Researcher: A tryptophan sits among the helices at the binding site of this target, a four helix bundle protein from Rhodospirillales.

The target sequence is: MPRERINPKPLYETPTLQFADAEEAWFWFCRCQQLRDAGARLDNGPGDTARPCEPDDIYRTVKGLAKMRRIGGEHLRVLSRFGLRDAPPDRRCREESRAARLWDESIDRLTTALRRKAIVA

The starting nanobody is: EVQLVESGGGLVQAGGSLRLSCAASGFTFSSYSLGWYRQAPGKQRVVVASIDRSGSTDYPDSVKGRFTISRDNAKNTVYLQMNSLKPEDTAVYYCAKYDFFDVEPGHWGQGTQVTVSS

Structure prediction before any mutation:
Amino acid sequence: MPRERINPKPLYETPTLQFADAEEAWFWFCRCQQLRDAGARLDNGPGDTARPCEPDDIYRTVKGLAKMRRIGGEHLRVLSRFGLRDAPPDRRCREESRAARLWDESIDRLTTALRRKAIVA
Amino acid sequence: EVQLVESGGGLVQAGGSLRLSCAASGFTFSSYSLGWYRQAPGKQRVVVASIDRSGSTDYPDSVKGRFTISRDNAKNTVYLQMNSLKPEDTAVYYCAKYDFFDVEPGHWGQGTQVTVSS
């Protein structure tokens, strides 16, 4: 039986802060995954801010969009490539122009989905 | 550094079975999709099984019902159980790691030869 998060937040714990948009949330997830790959222990993800989700909640939301065909394989490749780079595609770079359009489509659709989950403001 | 090491290949008679293993290191194994690909001489490398981080699997029709991919996250190992082998299954079999949601792998093992004699 997978262990759920069964510990309620302590009374002294600060409230969580939603991400401003899905781009912030996606980069946060990618940074969390890179820390896991390096062997770092993650309690709340990187940074000082407590977030209203686990990193894998963002992953599952992206997977759901793909299952519903709201994003496709090219969107997933762009999310992965530039998420791991920790920087969006450069719109002014000819070689990244298509990736920038796919990135924007992906972020827009993910923002809508994460907003419904109260992860994004 | 990502490392993928296949084992379990060999020679087997048609109708037989073989189990391939792939030991993985250098990444959080449980967070990534894995796959098995094969390449016959003079042919393109093609997928024969994939498994995502939730354990959901996918197979092309050519092997569906005969091949089973599985993963053991505690051992950082992915398996391919191949049953009812046919001579056309003869190929080098490769373990593959996907990067996040890529539809194509970003990392490959060195491969293990499977030869099915008639």

Numbering is sequential along each chain, with no antibody scheme. How are mutants compared?

Modeller: Each carries one swap in the binder and is compared with the running best. Structures and binding changes alike are computed, not measured.

Researcher: What would you expect F27K, in CDR1, to do to binding?

Modeller: Probably weaken it, going by the prediction. The binder's Phe27 only grazes target Asp37, and the lysine mutant cannot be placed reliably, so contacts don't explain the loss.

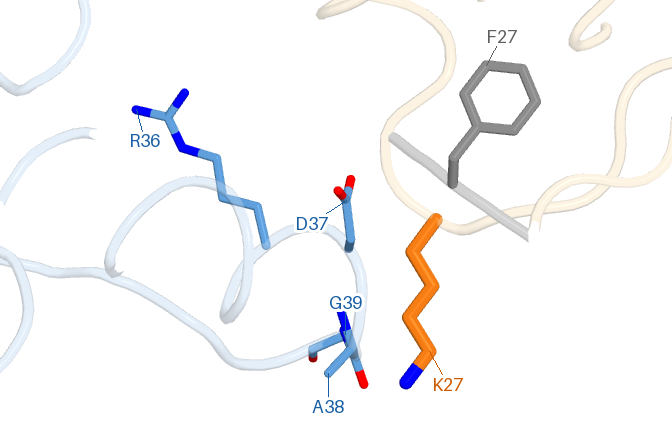
F27K laid onto the earlier pose, with the old side chain gray, the new one orange and target Arg36 to Gly39 blue. In every panel, a dashed line is a polar contact in that particular model; only those that persist from model to model count as bonds in the text.

Researcher: Should R53I, in CDR2, be avoided?

Modeller: Yes, predicted binding drops. The binder's Arg53, though near the like-charged target Arg36, forms a salt bridge with target Asp56 and rests against Tyr59. The mutant's pose is uncertain, but isoleucine cannot supply that charge pair.

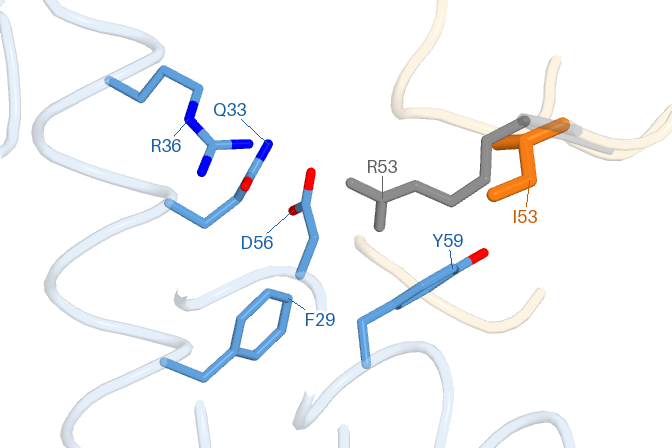
R53I with target Arg36, Asp56 and Tyr59.

Researcher: With T28K, does the nanobody bind better or worse than the running best?

Modeller: Worse, by prediction. The binder's Thr28 hydrogen-bonds to target Asp37 through both backbone and side chain. Lysine might seem to suit an acidic neighbour, but the mutant has no dependable pose, leaving the cause unclear.

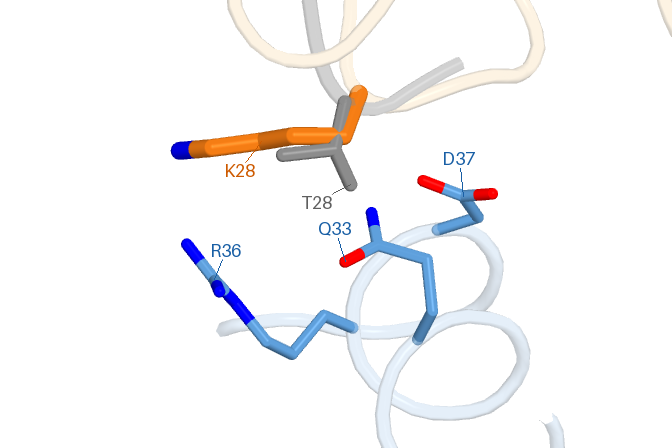
T28K with target Gln33, Arg36 and Asp37.

Researcher: Rank R53N against the running best.

Modeller: The running best is expected to bind more strongly. The mutant's placement is unresolved. Asparagine is polar but short and uncharged, which suggests that pairing with target Asp56 takes arginine's reach or charge.

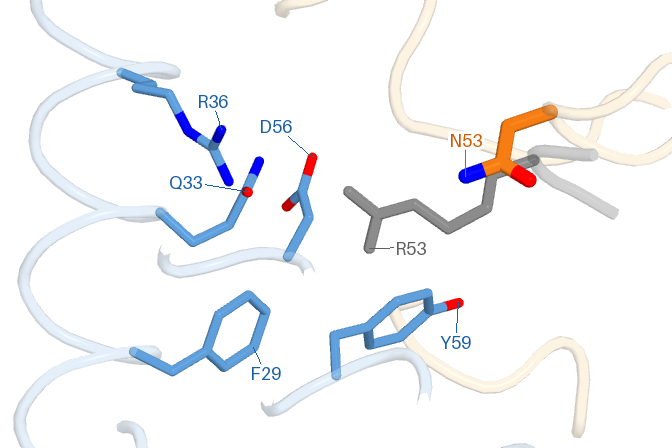
R53N with target Arg36, Asp56 and Tyr59.

Researcher: What would T28A do to binding, if anything?

Modeller: It is predicted to strengthen it, and becomes the running best. The binder's Ala28 gives up the side-chain hydrogen bond to target Asp37, keeps the backbone one and settles against target Arg36. Binder Phe100 also gains a backbone hydrogen bond to target Tyr59. Threonine's hydroxyl seems dispensable.

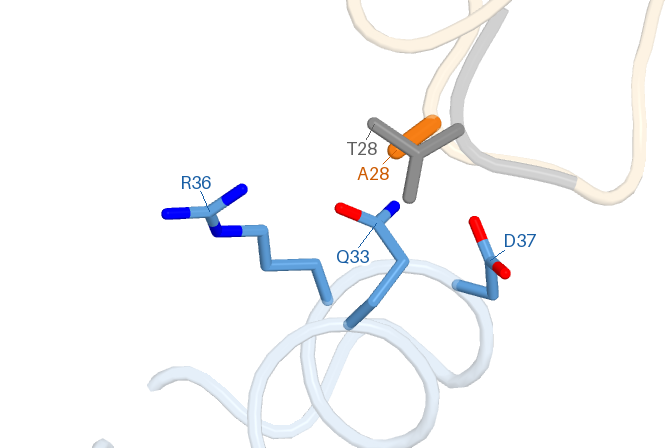
T28A with target Gln33, Arg36 and Asp37.

Researcher: Should V103S, in CDR3, be avoided?

Modeller: Not necessarily; it is modelled as neutral, and isn't kept. The binder's Val103 lies against target Leu76 and Arg77, whereas serine makes no lasting contact. Salt bridges from binder Asp102 to target Lys63 and binder Glu104 to target Arg77 disappear, as does binder Phe100's new backbone bond. The contacts don't explain why this costs so little.

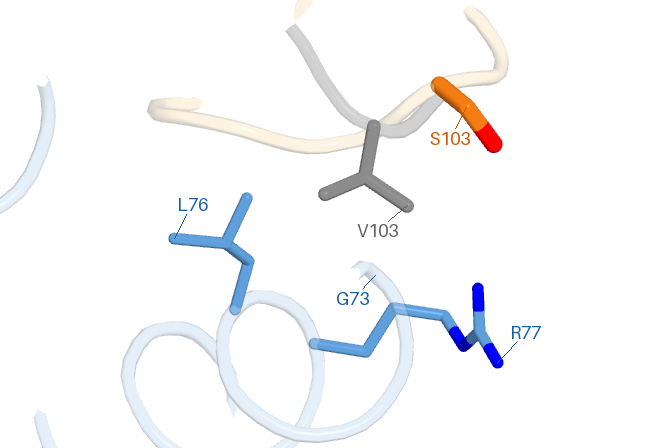
V103S with target Gly73, Leu76 and Arg77.

Researcher: Is binding better or worse with F100I?

Modeller: Better in the prediction, so it is carried forward. The binder's Phe100 touches target Trp26, Phe29, Ser80 and Leu84. Isoleucine meets target Phe29, Gln33 and Tyr59, keeping the backbone bond to Tyr59. A smaller aliphatic side chain may fit this largely hydrophobic patch more comfortably than a ring.

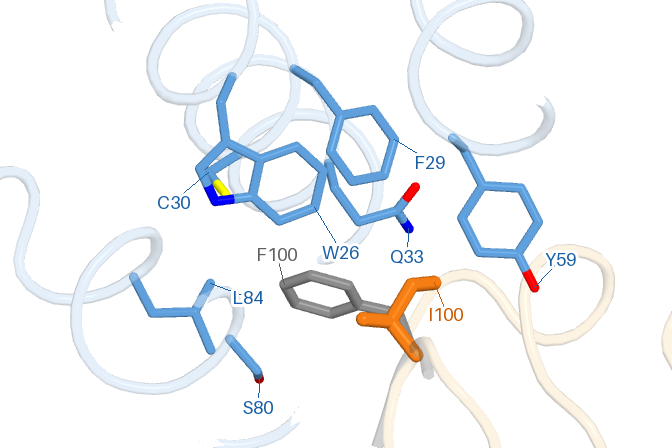
F100I with target Trp26, Phe29, Gln33, Tyr59 and Leu84.

Researcher: Which binds more strongly, F101L or the running best?

Modeller: The mutant is predicted to, and takes over. The binder's Phe101 sits among target Trp26, Tyr59, Val62, Lys63 and Leu76. Leucine trades the packing against Lys63 for a backbone hydrogen bond, keeps the rest and adds target Leu79, suggesting a closer fit in this hydrophobic pocket. Meanwhile, binder Ile100 loses its contacts with target Tyr59 and gains Ser80, while binder Asp102 picks up a hydrogen bond to that tyrosine.

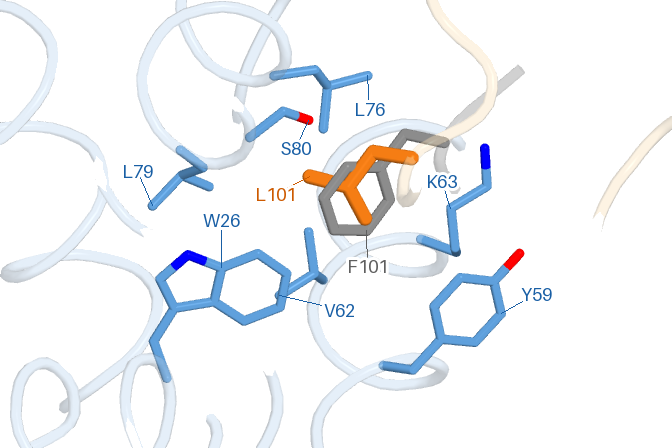
F101L with target Trp26, Tyr59, Val62, Lys63, Leu76 and Leu79.

Researcher: What do you expect from V103T?

Modeller: Probably no change, so valine stays. Threonine has a similar shape and likewise leans on target Leu76 and Arg77. Nearby packing shifts, and the bonds from binder Asp102 to target Tyr59 and binder Glu104 to target Arg77 go, at no evident cost.

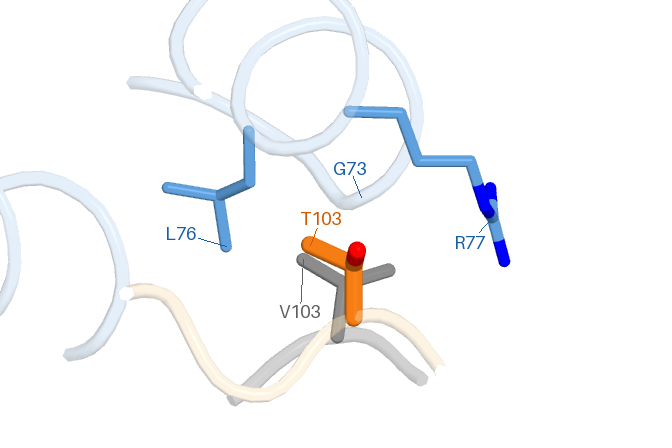
V103T with target Gly73, Leu76 and Arg77.

Researcher: Is I100L one to avoid?

Modeller: Not necessarily; computed binding holds level, and isoleucine stays. Both side chains touch target Phe29, Gln33, Ser80 and Leu84, with leucine exchanging Cys30 for Trp26. Either branching pattern seems acceptable.

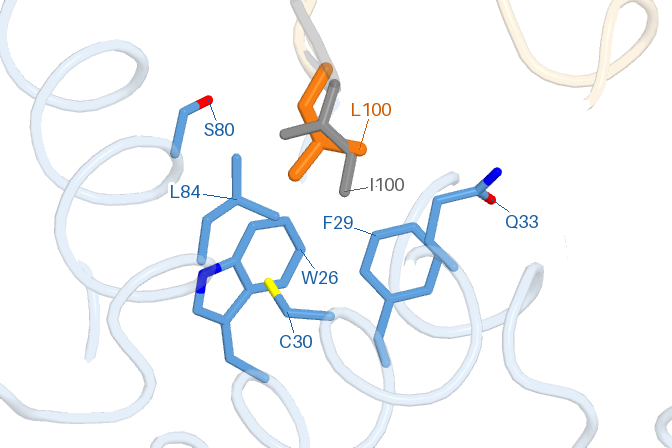
I100L with target Trp26, Phe29, Cys30, Gln33 and Leu84.

Researcher: Does G26A leave the nanobody holding the target more or less tightly than the running best?

Modeller: Neither; the predictions are about equal, so glycine remains. Either binder residue only brushes target Asp37, which probably leaves an added methyl little to do.

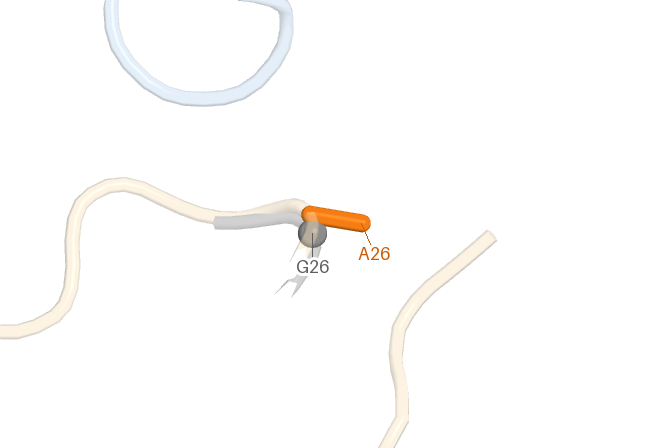
G26A, with no target residue close enough to draw.

Researcher: How does A28K rank against the running best?

Modeller: They are modelled as equivalent, and alanine is retained. Both residues rest on target Arg36 and bond to Asp37 through the backbone. Lysine fares worse as T28K in the starting design, so its effect may depend on the rest of the binder.

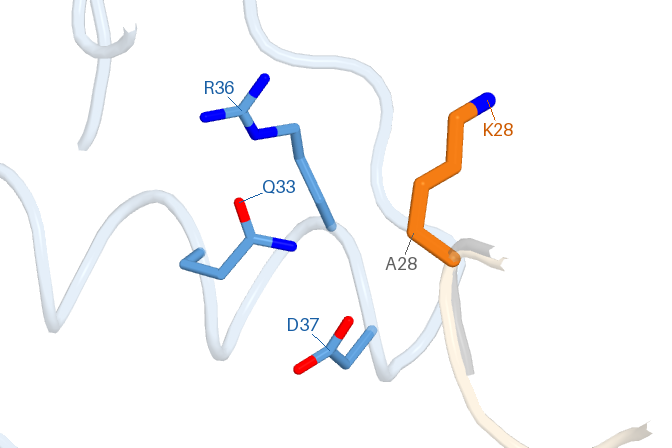
A28K with target Gln33, Arg36 and Asp37.

Researcher: What would you expect L101Y to do?

Modeller: Weaken predicted binding sharply, so leucine stays. Tyrosine still touches target Trp26, Tyr59, Val62, Lys63 and Leu76, but loses Leu79 and the backbone bond to Lys63. Binder Ile100 shifts from target Ser80 to Tyr59, and binder Asp102 loses its hydrogen bond there. The pocket probably accommodates a ring less well, and burying a hydroxyl may add to the cost.

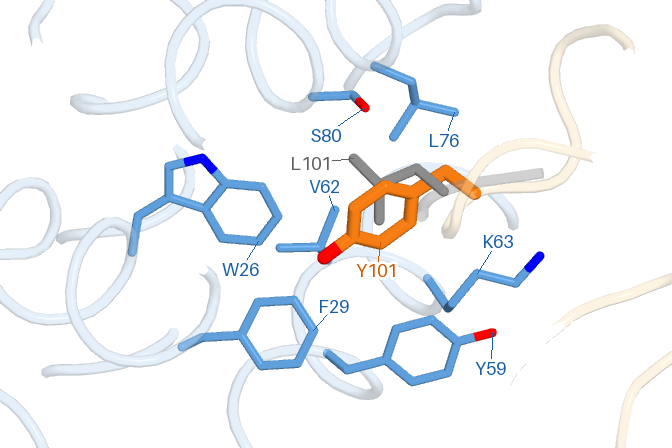
L101Y with target Trp26, Tyr59, Val62, Lys63 and Leu76.

Researcher: Should A28S be avoided?

Modeller: Not necessarily; it is predicted to be neutral, and isn't adopted. Serine keeps alanine's contact with target Arg36 and its backbone bond to Asp37, a bond that needs no particular side chain.

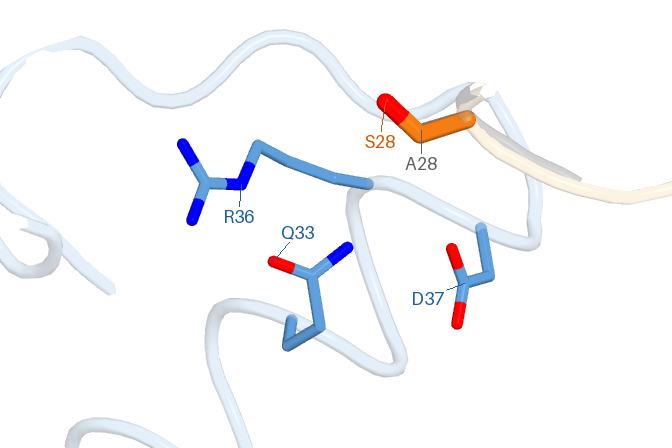
A28S with target Gln33, Arg36 and Asp37.

Researcher: Tell me whether the I100F mutant binds better or worse than the running best.

Modeller: Worse, as computed, so isoleucine remains. The ring trades target Gln33 for Trp26, and the backbone bond to target Tyr59 returns. However, binder Leu101 exchanges target Val62 for Ser80, and binder Asp102 loses its bond to target Tyr59. The extra bulk may unsettle the neighbouring residues.

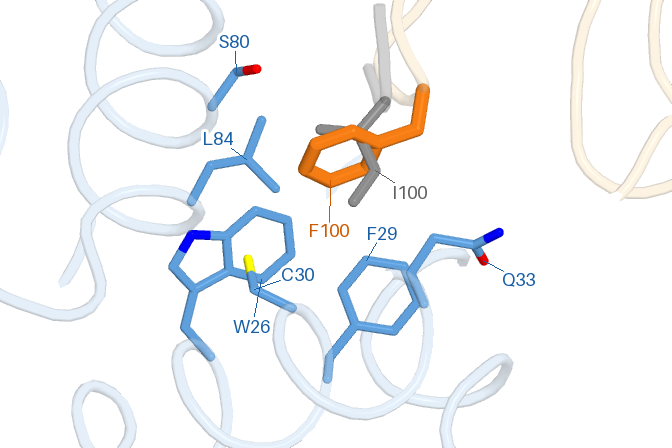
I100F with target Trp26, Phe29, Cys30, Gln33 and Leu84.

Researcher: Rank F27N against the running best.

Modeller: The running best has the stronger predicted binding and stands. The binder's Phe27 now rests against target Asp37. Asparagine touches target Asp37 and Gly39 and hydrogen-bonds to Asp37's backbone, but binder Ala28 loses its own backbone bond to that residue. Since lysine also does worse here, the ring may help shape CDR1.

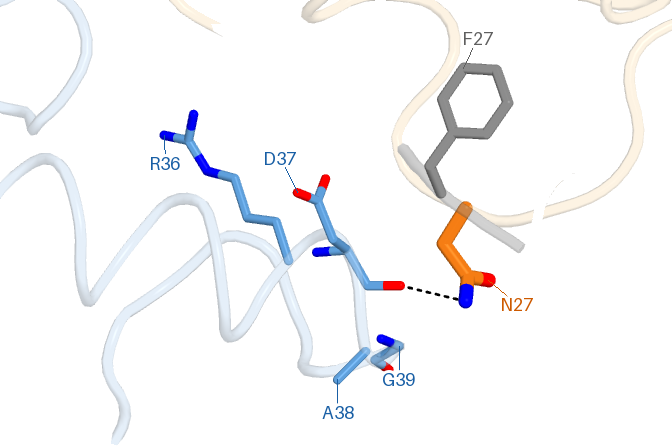
F27N with target Arg36, Asp37, Ala38 and Gly39.

Researcher: Which design is best overall?

Modeller: The one combining T28A, F100I and F101L. It is predicted to bind far better than the start, and its interface is modelled with confidence.

Its sequence is: EVQLVESGGGLVQAGGSLRLSCAASGFAFSSYSLGWYRQAPGKQRVVVASIDRSGSTDYPDSVKGRFTISRDNAKNTVYLQMNSLKPEDTAVYYCAKYDILDVEPGHWGQGTQVTVSS

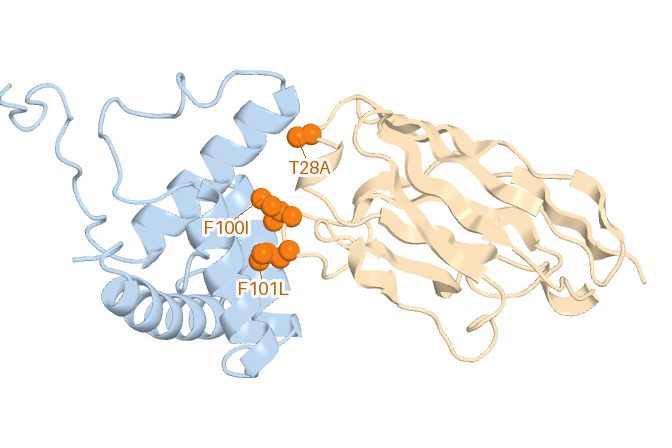
The final complex, with the target pale blue, the binder pale orange and the side chains changed by T28A, F100I and F101L as orange spheres.

Researcher: What does this target want from a binder?

Modeller: The predictions favor branched aliphatic side chains in CDR3: leucine at binder position 101, in the pocket lined by target Trp26, Tyr59, Val62, Leu76 and Leu79, and isoleucine or leucine at 100, against target Phe29 and Leu84. They disfavor the aromatic residues tried at those positions, above all tyrosine at 101.

Around that core, they favor keeping binder Arg53, paired with target Asp56, over uncharged replacements, and binder Phe27 over polar ones. At binder position 28, alanine beats threonine, and serine or lysine does about as well as alanine in the final setting, each keeping the backbone bond to target Asp37. Binder positions 26 and 103 tolerate the small residues tried.

Binder Ser31, Tyr32, Asp102 and Glu104 add polar contacts with target Gln33, Asp37, Lys63 and Arg77, respectively, though no swap tests them directly.